# Replacements in a nanobody against a bacterial DUF5615 domain-containing protein

Target, a DUF5615 domain-containing protein: MRFLADENVPSRIVSHLVETGHDVVDVKELNASRISDNEVVNLAKKQERALITFDKHFANILQYPPRETCGIIVVRIHPSIWEDVTKALDRFFKESNFDDLKGKLVVLTKKGYRISLK

Starting nanobody (both chains numbered sequentially): QVQLQESGGGLVQAGSSLRLACAATGSTFIIIAMGWYRQAPGKQRGMVAIILYLGSTNYADSVKGRFTISRDNAKNTVYLQMNSLKPEDTATYYCHARLHRFEGGTKYRLDYWGQGTQVTVSS

Co-folded model of the target and the binder:
């Protein structure tokens, strides 16, 4: 899949996504300073990329309606240990078998995941 | 294949201004960084200014306050506004672009260079 990784996604997680066959643009490489949540969503849409982020604000469907996106994965794993996050991602991709995430909101937790269509 | 087309060089008097432009064509990927490097005869090529996709800039100390880099992402074009030019700024100016290409499960760093444009500043 094609992803935009928000600046809060650790570089090791980005590397894991690339190594497992995903095309990832890392926001940390695109600017020296933080960009706004609206800028992140607009960039992901313009680039036709699903957004991956640790910021729970992207799970607000009133503010970021999933139907207006190429997909959003919100990672809710605390603490965000590399092994726990990568296990959850690998489980999601293996079990869901989607070609893309267009219009989907995925909330990823240590115990599993939820998928919302709106 | 990305191609870089430079323009705006020339011969000017010290204290004058020039504006360089460089358009990138043929890219289907985000151009992460664009910039300008310069090389005087007998010298190594050195960084002048770099601008990232979302606007962060970095300048060589020798040009801070005189040169301004900008980019238009819709046109994949980078600009260098050069004010208060000095004879020491005389060089061939090269456009540079960096992008990542995803291919076969691997991310490749690709660097592209323009052919260079001459800037000559006389006393």
């Amino acid at each position: 899949m094609r992803f935009l990784a928000d600046e809060n996604v650790p570089s090791r997680i980005v590397s894991h996504l690339v190594e497992t066959g995903h095309d990832v643009v890392d926001v940390k490489e695109l600017n020296a300073s933080r960009i706004s949540d609206n800028e992140v969503v607009n960039l992901a849409k313009k680039q036709e990329r699903a957004l991956i982020t640790f910021d729970k604000h992207f799970a607000n469907i009133l503010q970021y309606p999933p139907r207006e996106t190429c997909g959003i994965i919100v990672v809710r794993i605390h603490p965000s240990i590399w092994e726990d996050v990568t296990k959850a991602l690998d489980r999601f991709f293996k079990e869901s078998n989607f070609d893309d995430l267009k219009g989907k909101l995925v909330v990823l937790t240590k115990k599993g995941y939820r998928i919302s269509l709106k | 294949q990305v191609q870089l087309q430079e323009s705006g060089g020339g011969l000017v008097q010290a204290g004058s201004s020039l504006r360089l432009a460089c358009a990138a064509t043929g890219s289907t990927f985000i151009i992460i960084a664009m910039g300008w490097y310069r090389q005087a005869p007998g010298k190594q090529r050195g960084m002048v200014a770099i601008i990232l996709y979302l606007g962060s800039t970095n300048y060589a100390d020798s040009v801070k306050g005189r040169f301004t880099i900008s980019r238009d992402n819709a046109k994949n074009t980078v600009y260098l506004q050069m004010n208060s030019l000095k004879p020491e700024d005389t060089a061939t100016y090269y456009c540079h672009a960096r992008l990542h290409r995803f291919e076969g499960g691997t991310k490749y760093r690709l660097d592209y260079w323009g052919q260079g444009t001459q800037v000559t500043v006389s006393s």

Nothing here was measured; all structures and outcomes were computed predictions.

## 1. Ile32Leu + Gly55Pro

Ile32Leu + Gly55Pro changed the binder's CDR1 and CDR2. Ile32 had rested against target Glu29 and Leu30, while Gly55 had only grazed target Leu30 and Asn31.

Predicted affinity stood below that of the starting design, which remained the reference. No reliable pose emerged. Altered side-chain branching or proline's rigid backbone could have spoiled the fit, but the effects were not separated.

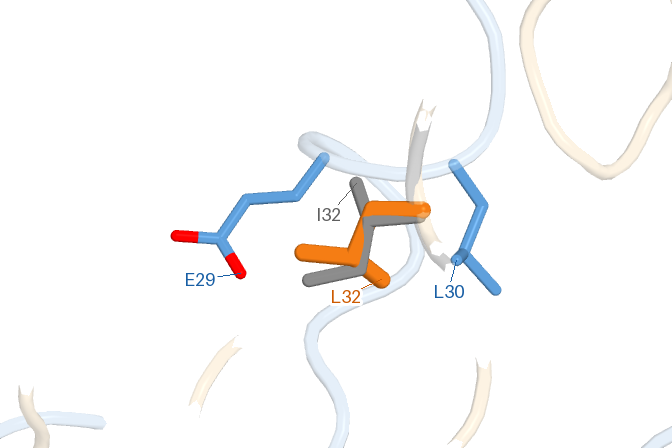
Ile32Leu, with the old side chain in gray, the new one in orange, and target Glu29 and Leu30 in blue. Throughout, dashed lines are the polar contacts of just the one model drawn; the description keeps to bonds found in a majority of the models.

## 2. Leu54Phe

Leu54Phe enlarged a CDR2 residue that had touched target Leu30, Asn31 and Ile35, its backbone hydrogen-bonded to that of Leu30.

The variant was predicted to bind more strongly and became the reference. Phe54 kept those contacts and also reached helical target residues Glu39 and Leu43, while binder Ile30 exchanged target Gln47 for Leu43. The broader ring probably covered more nonpolar surface without disturbing the backbone bond.

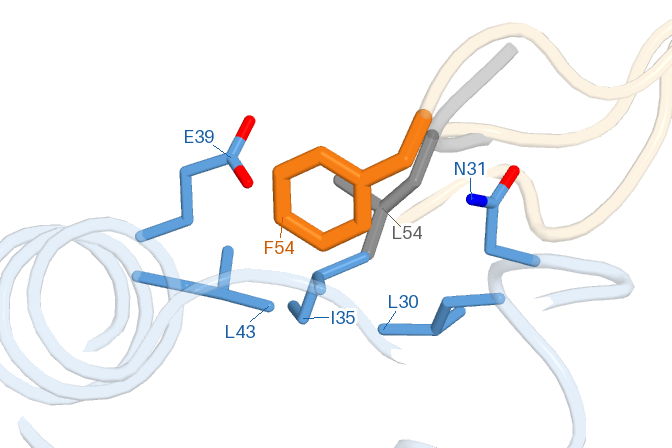
Leu54Phe with target Leu30, Asn31, Ile35, Glu39 and Leu43.

## 3. His100Lys

His100Lys put a flexible, positive side chain in CDR3, where histidine had hydrogen-bonded to target Glu29.

Modeling suggested that the replacement loosened binding, and it was dropped. The binder's placement was uncertain, so contacts could not explain why a charge that seemed to complement glutamate fared worse.

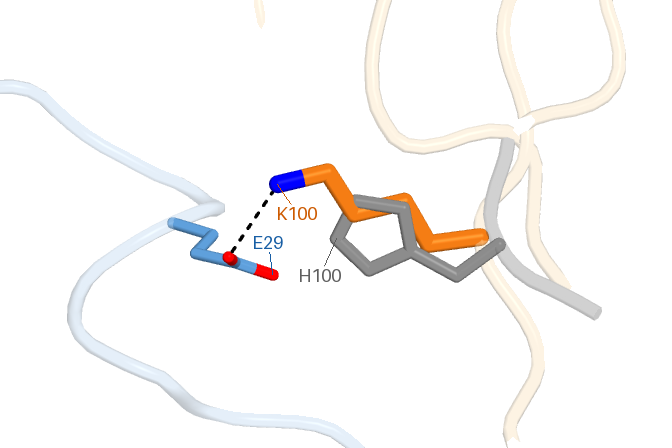
His100Lys with target Glu29.

## 4. Ile30Gln

Ile30Gln introduced an amide in CDR1, where isoleucine had nestled against target Val25, on a strand, and the helical Leu30 and Leu43.

With glutamine installed, the design was predicted to be a far inferior binder, and the reference stayed. No dependable pose was found. A polar amide was probably a poor match for these hydrocarbon side chains, which could not replace its hydrogen bonds to water.

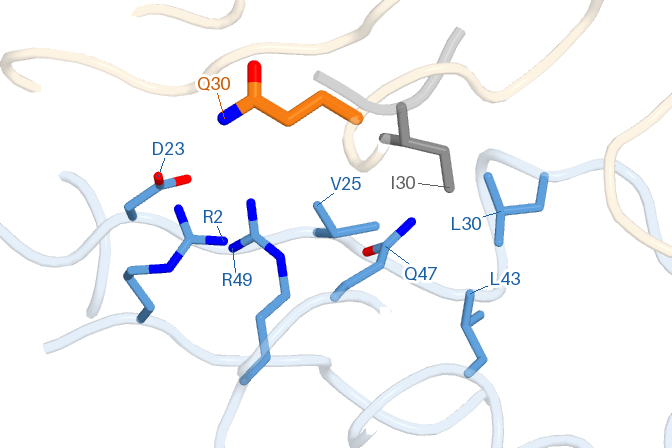
Ile30Gln with target Arg2, Asp23, Val25, Leu30, Leu43, Gln47 and Arg49.

## 5. Phe29Glu

Phe29Glu placed an acid at a CDR1 position that had made no lasting contact with the target.

The target was predicted to find this variant a tighter partner, and it became the reference. The binder's new Glu29 formed salt bridges with target Arg2 and Arg49. The gain plausibly came from giving an idle position a charge complementary to nearby arginines.

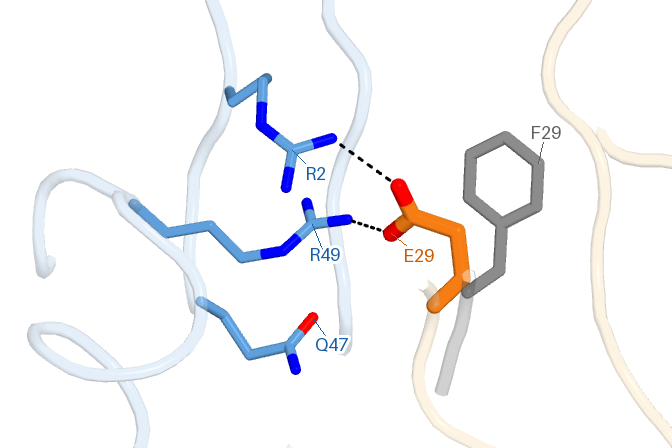
Phe29Glu with target Arg2, Gln47 and Arg49.

## 6. Ser56Phe

Ser56Phe replaced a CDR2 serine lying against target loop residues Asn31 and Ala32. It had hydrogen-bonded to Asn31 through both backbone and side chain, and to the backbone of Ala32.

Computed affinity fell far below that of the reference, which was kept. The variant could not be placed with confidence. Phenylalanine lacked the bonding hydroxyl and was probably too bulky to sit so near the loop.

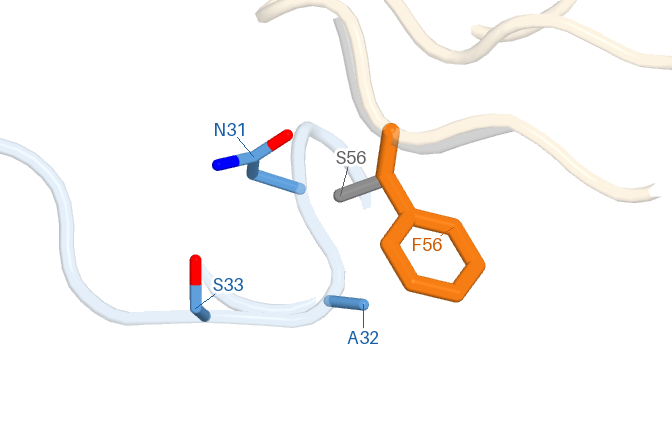
Ser56Phe, laid onto the earlier design's pose, with target Asn31, Ala32 and Ser33.

## 7. Thr106Lys

Thr106Lys added a positive charge in CDR3, where threonine had just brushed target Val18.

In the prediction, this variant bound more strongly than the reference and succeeded it. Lys106 had no persistent target contact. Binder Phe102 lost contact with target Val18, and binder Glu29 came near the similarly charged target Asp23. These changes did not explain the gain.

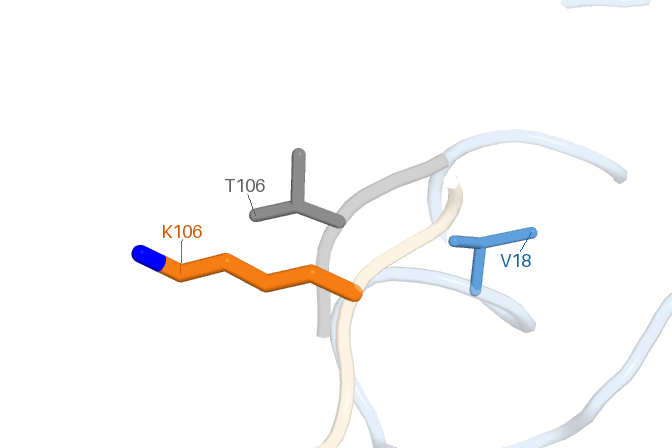
Thr106Lys with target Val18.

## 8. Leu52Val

Leu52Val shortened a CDR2 side chain that had leaned on target Leu30 and Asn31.

The modeled complex suggested looser binding, so leucine stayed. Val52 still touched target Leu30 but no longer Asn31, suggesting that leucine's reach mattered. Elsewhere, binder Lys107 lost contact with target Val18, and binder Glu29 moved away from target Asp23.

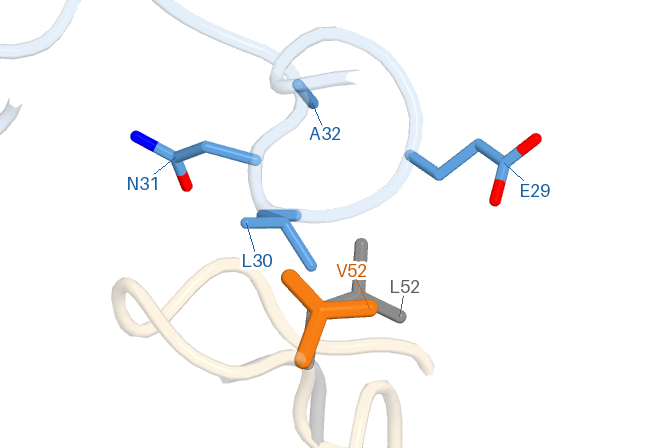
Leu52Val with target Glu29, Leu30, Asn31 and Ala32.

## 9. Asn58Asp + His100Lys

Asn58Asp + His100Lys changed a CDR2 residue without stable target contacts, along with the histidine hydrogen-bonded to target Glu29.

With both installed, the design was predicted to be a superior binder and became the reference. Lys100 lay against target Glu29 in a salt bridge, while Asp58 remained unengaged. Binder Phe102 regained target Val18, and binder Glu29 lost its bridge to target Arg49.

The new bridge may have helped, but His100Lys alone had fared worse in variant 3. Its effect might have depended on Asp58 or on the intervening Phe29Glu and Thr106Lys, so neither member of the pair could take the credit.

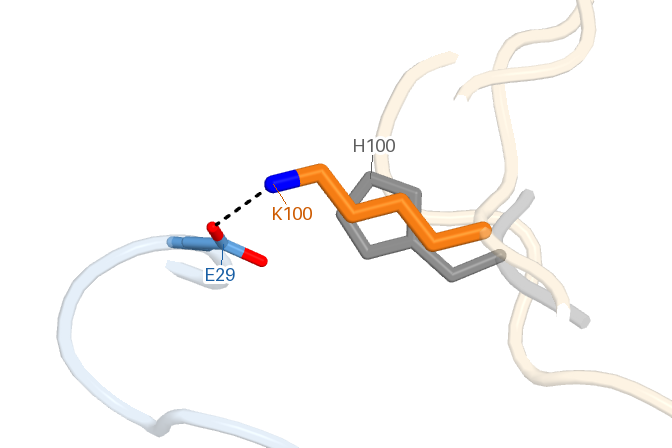
His100Lys with target Glu29.

## 10. Leu52Gly + Ser56Asp

Leu52Gly + Ser56Asp removed the side chain resting on target Leu30 and Asn31 and replaced the serine hydrogen-bonded to target Asn31 and Ala32.

The target was expected to find this a far looser partner, and the pair was discarded. No trustworthy pose resulted. Lost packing, a more flexible CDR2 or a charge pressed against the target loop could each have contributed.

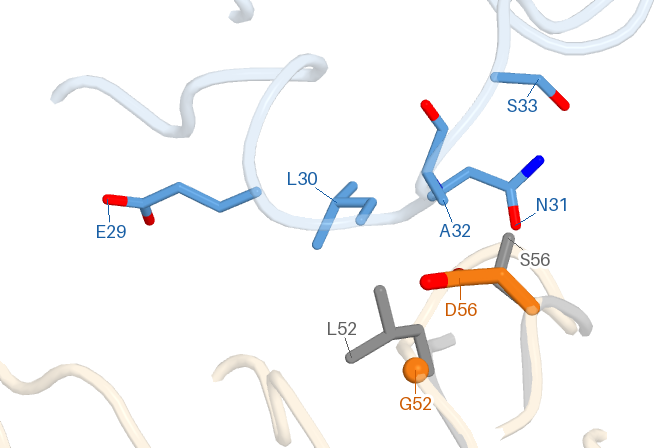
Leu52Gly + Ser56Asp, laid onto the earlier design's pose, with target Glu29, Leu30, Asn31, Ala32 and Ser33.

## 11. Ile30Leu

Ile30Leu moved the branch point of a side chain that, in the current reference, touched target Val25, Leu30, Leu43 and Gln47.

Predicted affinity stood about level with that of the reference, which kept isoleucine. The leucine lost target Val25 but held the other contacts. Similar size and nonpolar character apparently sufficed.

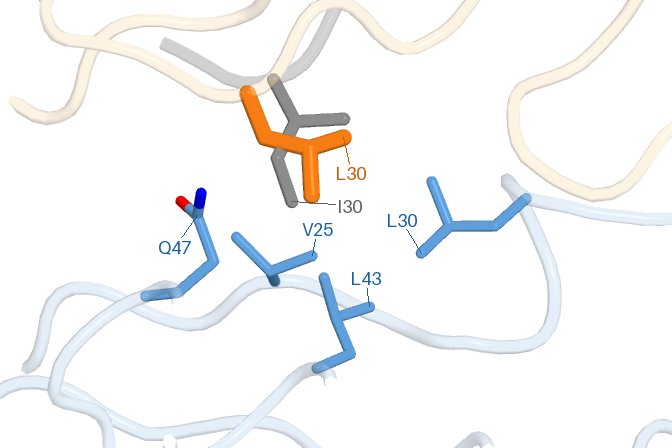
Ile30Leu with target Val25, Leu30, Leu43 and Gln47.

## 12. Thr57Ala + Tyr108His

Thr57Ala + Tyr108His altered CDR2 and CDR3 residues that had not consistently touched the target.

The variant was computed to bind more strongly, and both replacements were carried forward. Neither new residue engaged the target, and binder Lys107 came near target Arg49, another positive charge. The contacts left the improvement unexplained.

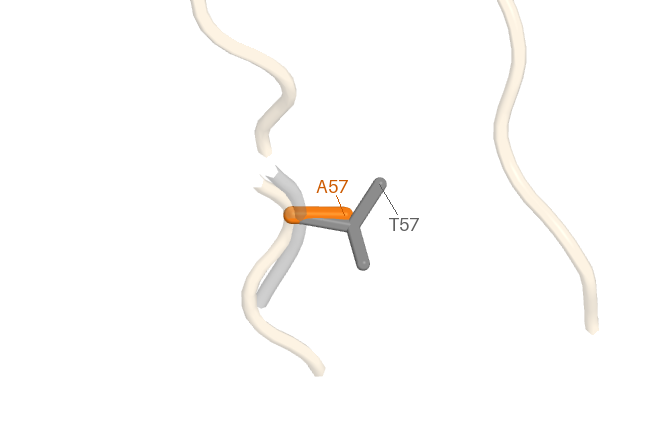
Thr57Ala, with no target residue close enough to be drawn.

## 13. Ile30Tyr

Ile30Tyr put a large, hydroxyl-tipped ring where isoleucine had met target Val25, Leu30 and Leu43.

The modeled complex suggested much looser binding, and the reference stood. Tyr30 gave up that packing for a hydrogen bond to target Asp23, and binder Phe102 lost target Gly21 and His22. Binder Glu29 left target Asp23, gaining a bridge to Arg2 and a backbone hydrogen bond to Gln47, while binder Lys100 settled against target Glu29. The ring probably did not fit the nonpolar patch, and the added polar contacts apparently could not compensate.

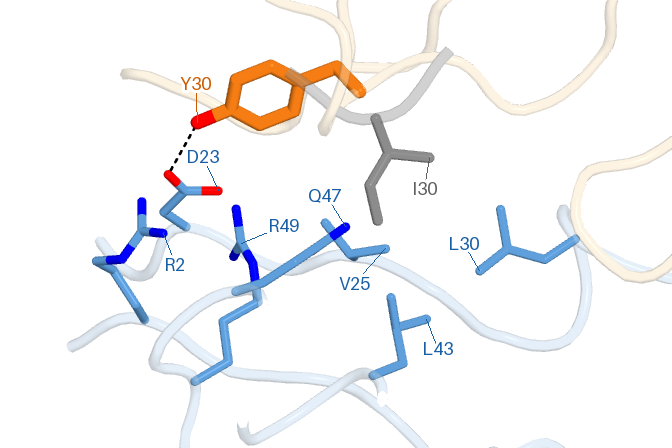
Ile30Tyr with target Arg2, Asp23, Val25, Leu30, Leu43, Gln47 and Arg49.

## 14. Tyr53Ile + Ser56His

Tyr53Ile + Ser56His lay within CDR2. Tyr53 had covered target Leu30 and Leu43 and shared a backbone hydrogen bond with Leu30; Ser56 had bonded to target Asn31 and Ala32.

With the pair installed, the design was predicted to be a far inferior binder and was set aside. Its pose was unresolved. Histidine may have crowded the target loop, as other larger residues at 56 might have, but loss of the tyrosine ring was also a possible cause.

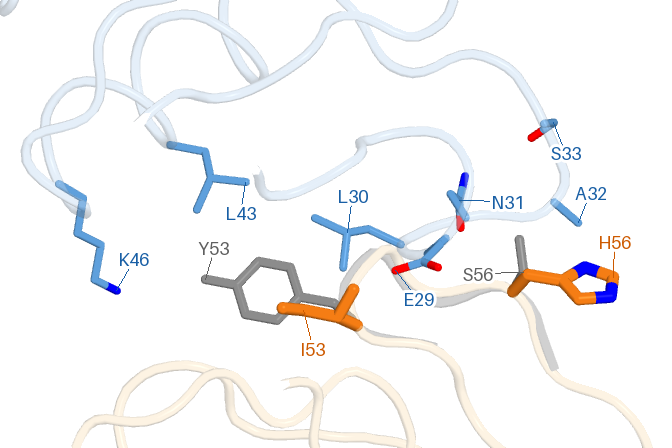
Tyr53Ile + Ser56His, laid onto the earlier design's pose, with target Glu29, Leu30, Asn31, Ala32, Ser33, Leu43 and Lys46.

## 15. Tyr53Ile + Phe54Lys

Tyr53Ile + Phe54Lys removed adjacent aromatic rings. Both residues had contacted target Leu30 and Leu43, with Phe54 also reaching Asn31, Ile35 and Glu39.

The target was predicted to find the variant a much looser partner, and the reference was unchanged. No convincing arrangement emerged. Lysine's charge may have been costly on this largely nonpolar surface despite nearby target Glu39, though its effect was not isolated.

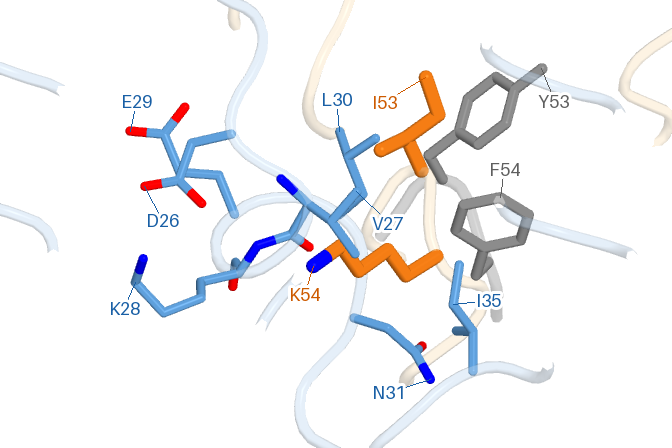
Tyr53Ile + Phe54Lys, laid onto the earlier design's pose, with target Asp26, Val27, Lys28, Glu29, Leu30, Asn31 and Ile35.

## 16. Phe54Asn + Lys107Leu

Phe54Asn + Lys107Leu exchanged the ring spanning target Leu30, Ile35 and Leu43 for a small amide and removed a CDR3 charge. Lys107 had bridged to target Asp23, hydrogen-bonded to the Val24 backbone, touched Val18 and sat near Arg49.

Expected affinity stood far below that of the reference, and neither replacement was kept. Without a reliable pose, the cause could only be inferred: lost aromatic packing, lost polar bonds to the target strand, or both.

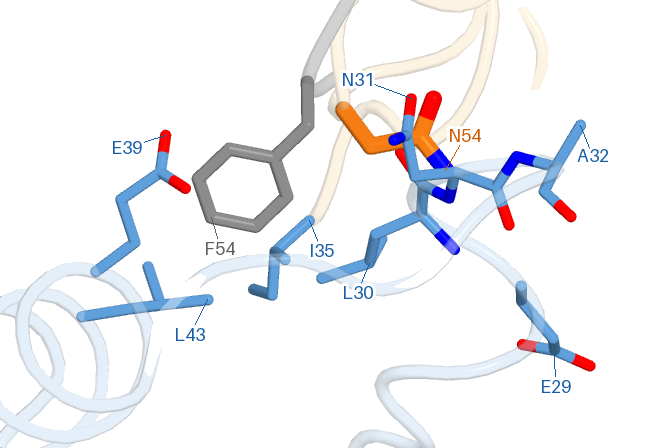
Phe54Asn, laid onto the earlier design's pose, with target Glu29, Leu30, Asn31, Ala32, Ile35, Glu39 and Leu43.

## 17. Tyr53Leu + Phe54Val

Tyr53Leu + Phe54Val substituted smaller aliphatic side chains for the rings over target Leu30 and Leu43.

The variant was predicted to bind far less strongly than the reference, which was retained. Its position on the target remained uncertain. Nonpolar character alone seemed insufficient at this pair of positions, where size and shape probably mattered too.

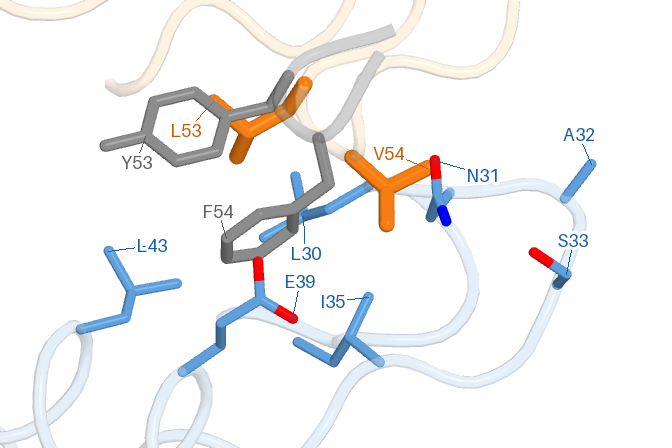
Tyr53Leu + Phe54Val, laid onto the earlier design's pose, with target Leu30, Asn31, Ala32, Ser33, Ile35, Glu39 and Leu43.

## Final design and what the predictions favored

Variant 12 was the best overall, with predicted binding far stronger than at the start. It carried Phe29Glu + Leu54Phe + Thr57Ala + Asn58Asp + His100Lys + Thr106Lys + Tyr108His.

Final sequence: QVQLQESGGGLVQAGSSLRLACAATGSTEIIIAMGWYRQAPGKQRGMVAIILYFGSADYADSVKGRFTISRDNAKNTVYLQMNSLKPEDTATYYCHARLKRFEGGKKHRLDYWGQGTQVTVSS

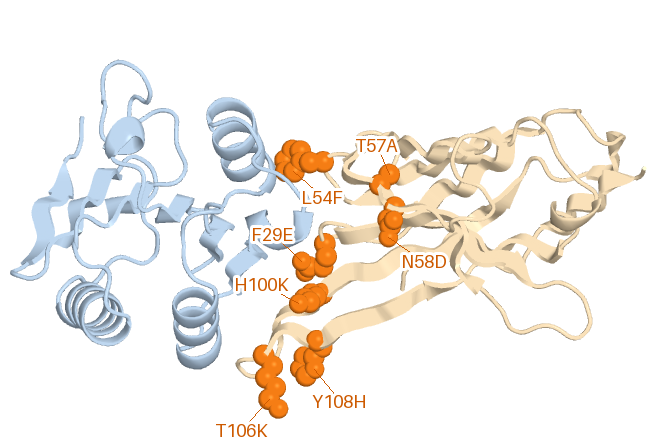
The whole final complex, with the target in pale blue, the binder in pale orange and side chains that differ from the start as orange spheres.

The predictions favored a nonpolar cluster around target Leu30 and Leu43. On the binder, this meant isoleucine or leucine at 30, leucine over valine at 52, and phenylalanine over leucine at 54. Ile32 and Tyr53 completed the cluster, though neither was replaced alone. The backbones of binder residues 53 and 54 bonded to target Leu30, while the small Ser56 bonded to the adjoining target loop.

Around this core, the favored design paired binder Lys107 with target Asp23 and laid binder Phe102 over target Val18 and Gly21 to Asp23. Binder Lys100 paired with target Glu29 but was favored only alongside other replacements. Glutamate at binder position 29 helped when introduced, although its arginine bridges were absent from the final complex. The replacements at 57, 58, 106 and 108 offered no contact-based rule.

The predictions disfavored glutamine or tyrosine at binder position 30, a shorter side chain at 52, every variant that enlarged Ser56, and every combination that removed a ring from 53 or 54.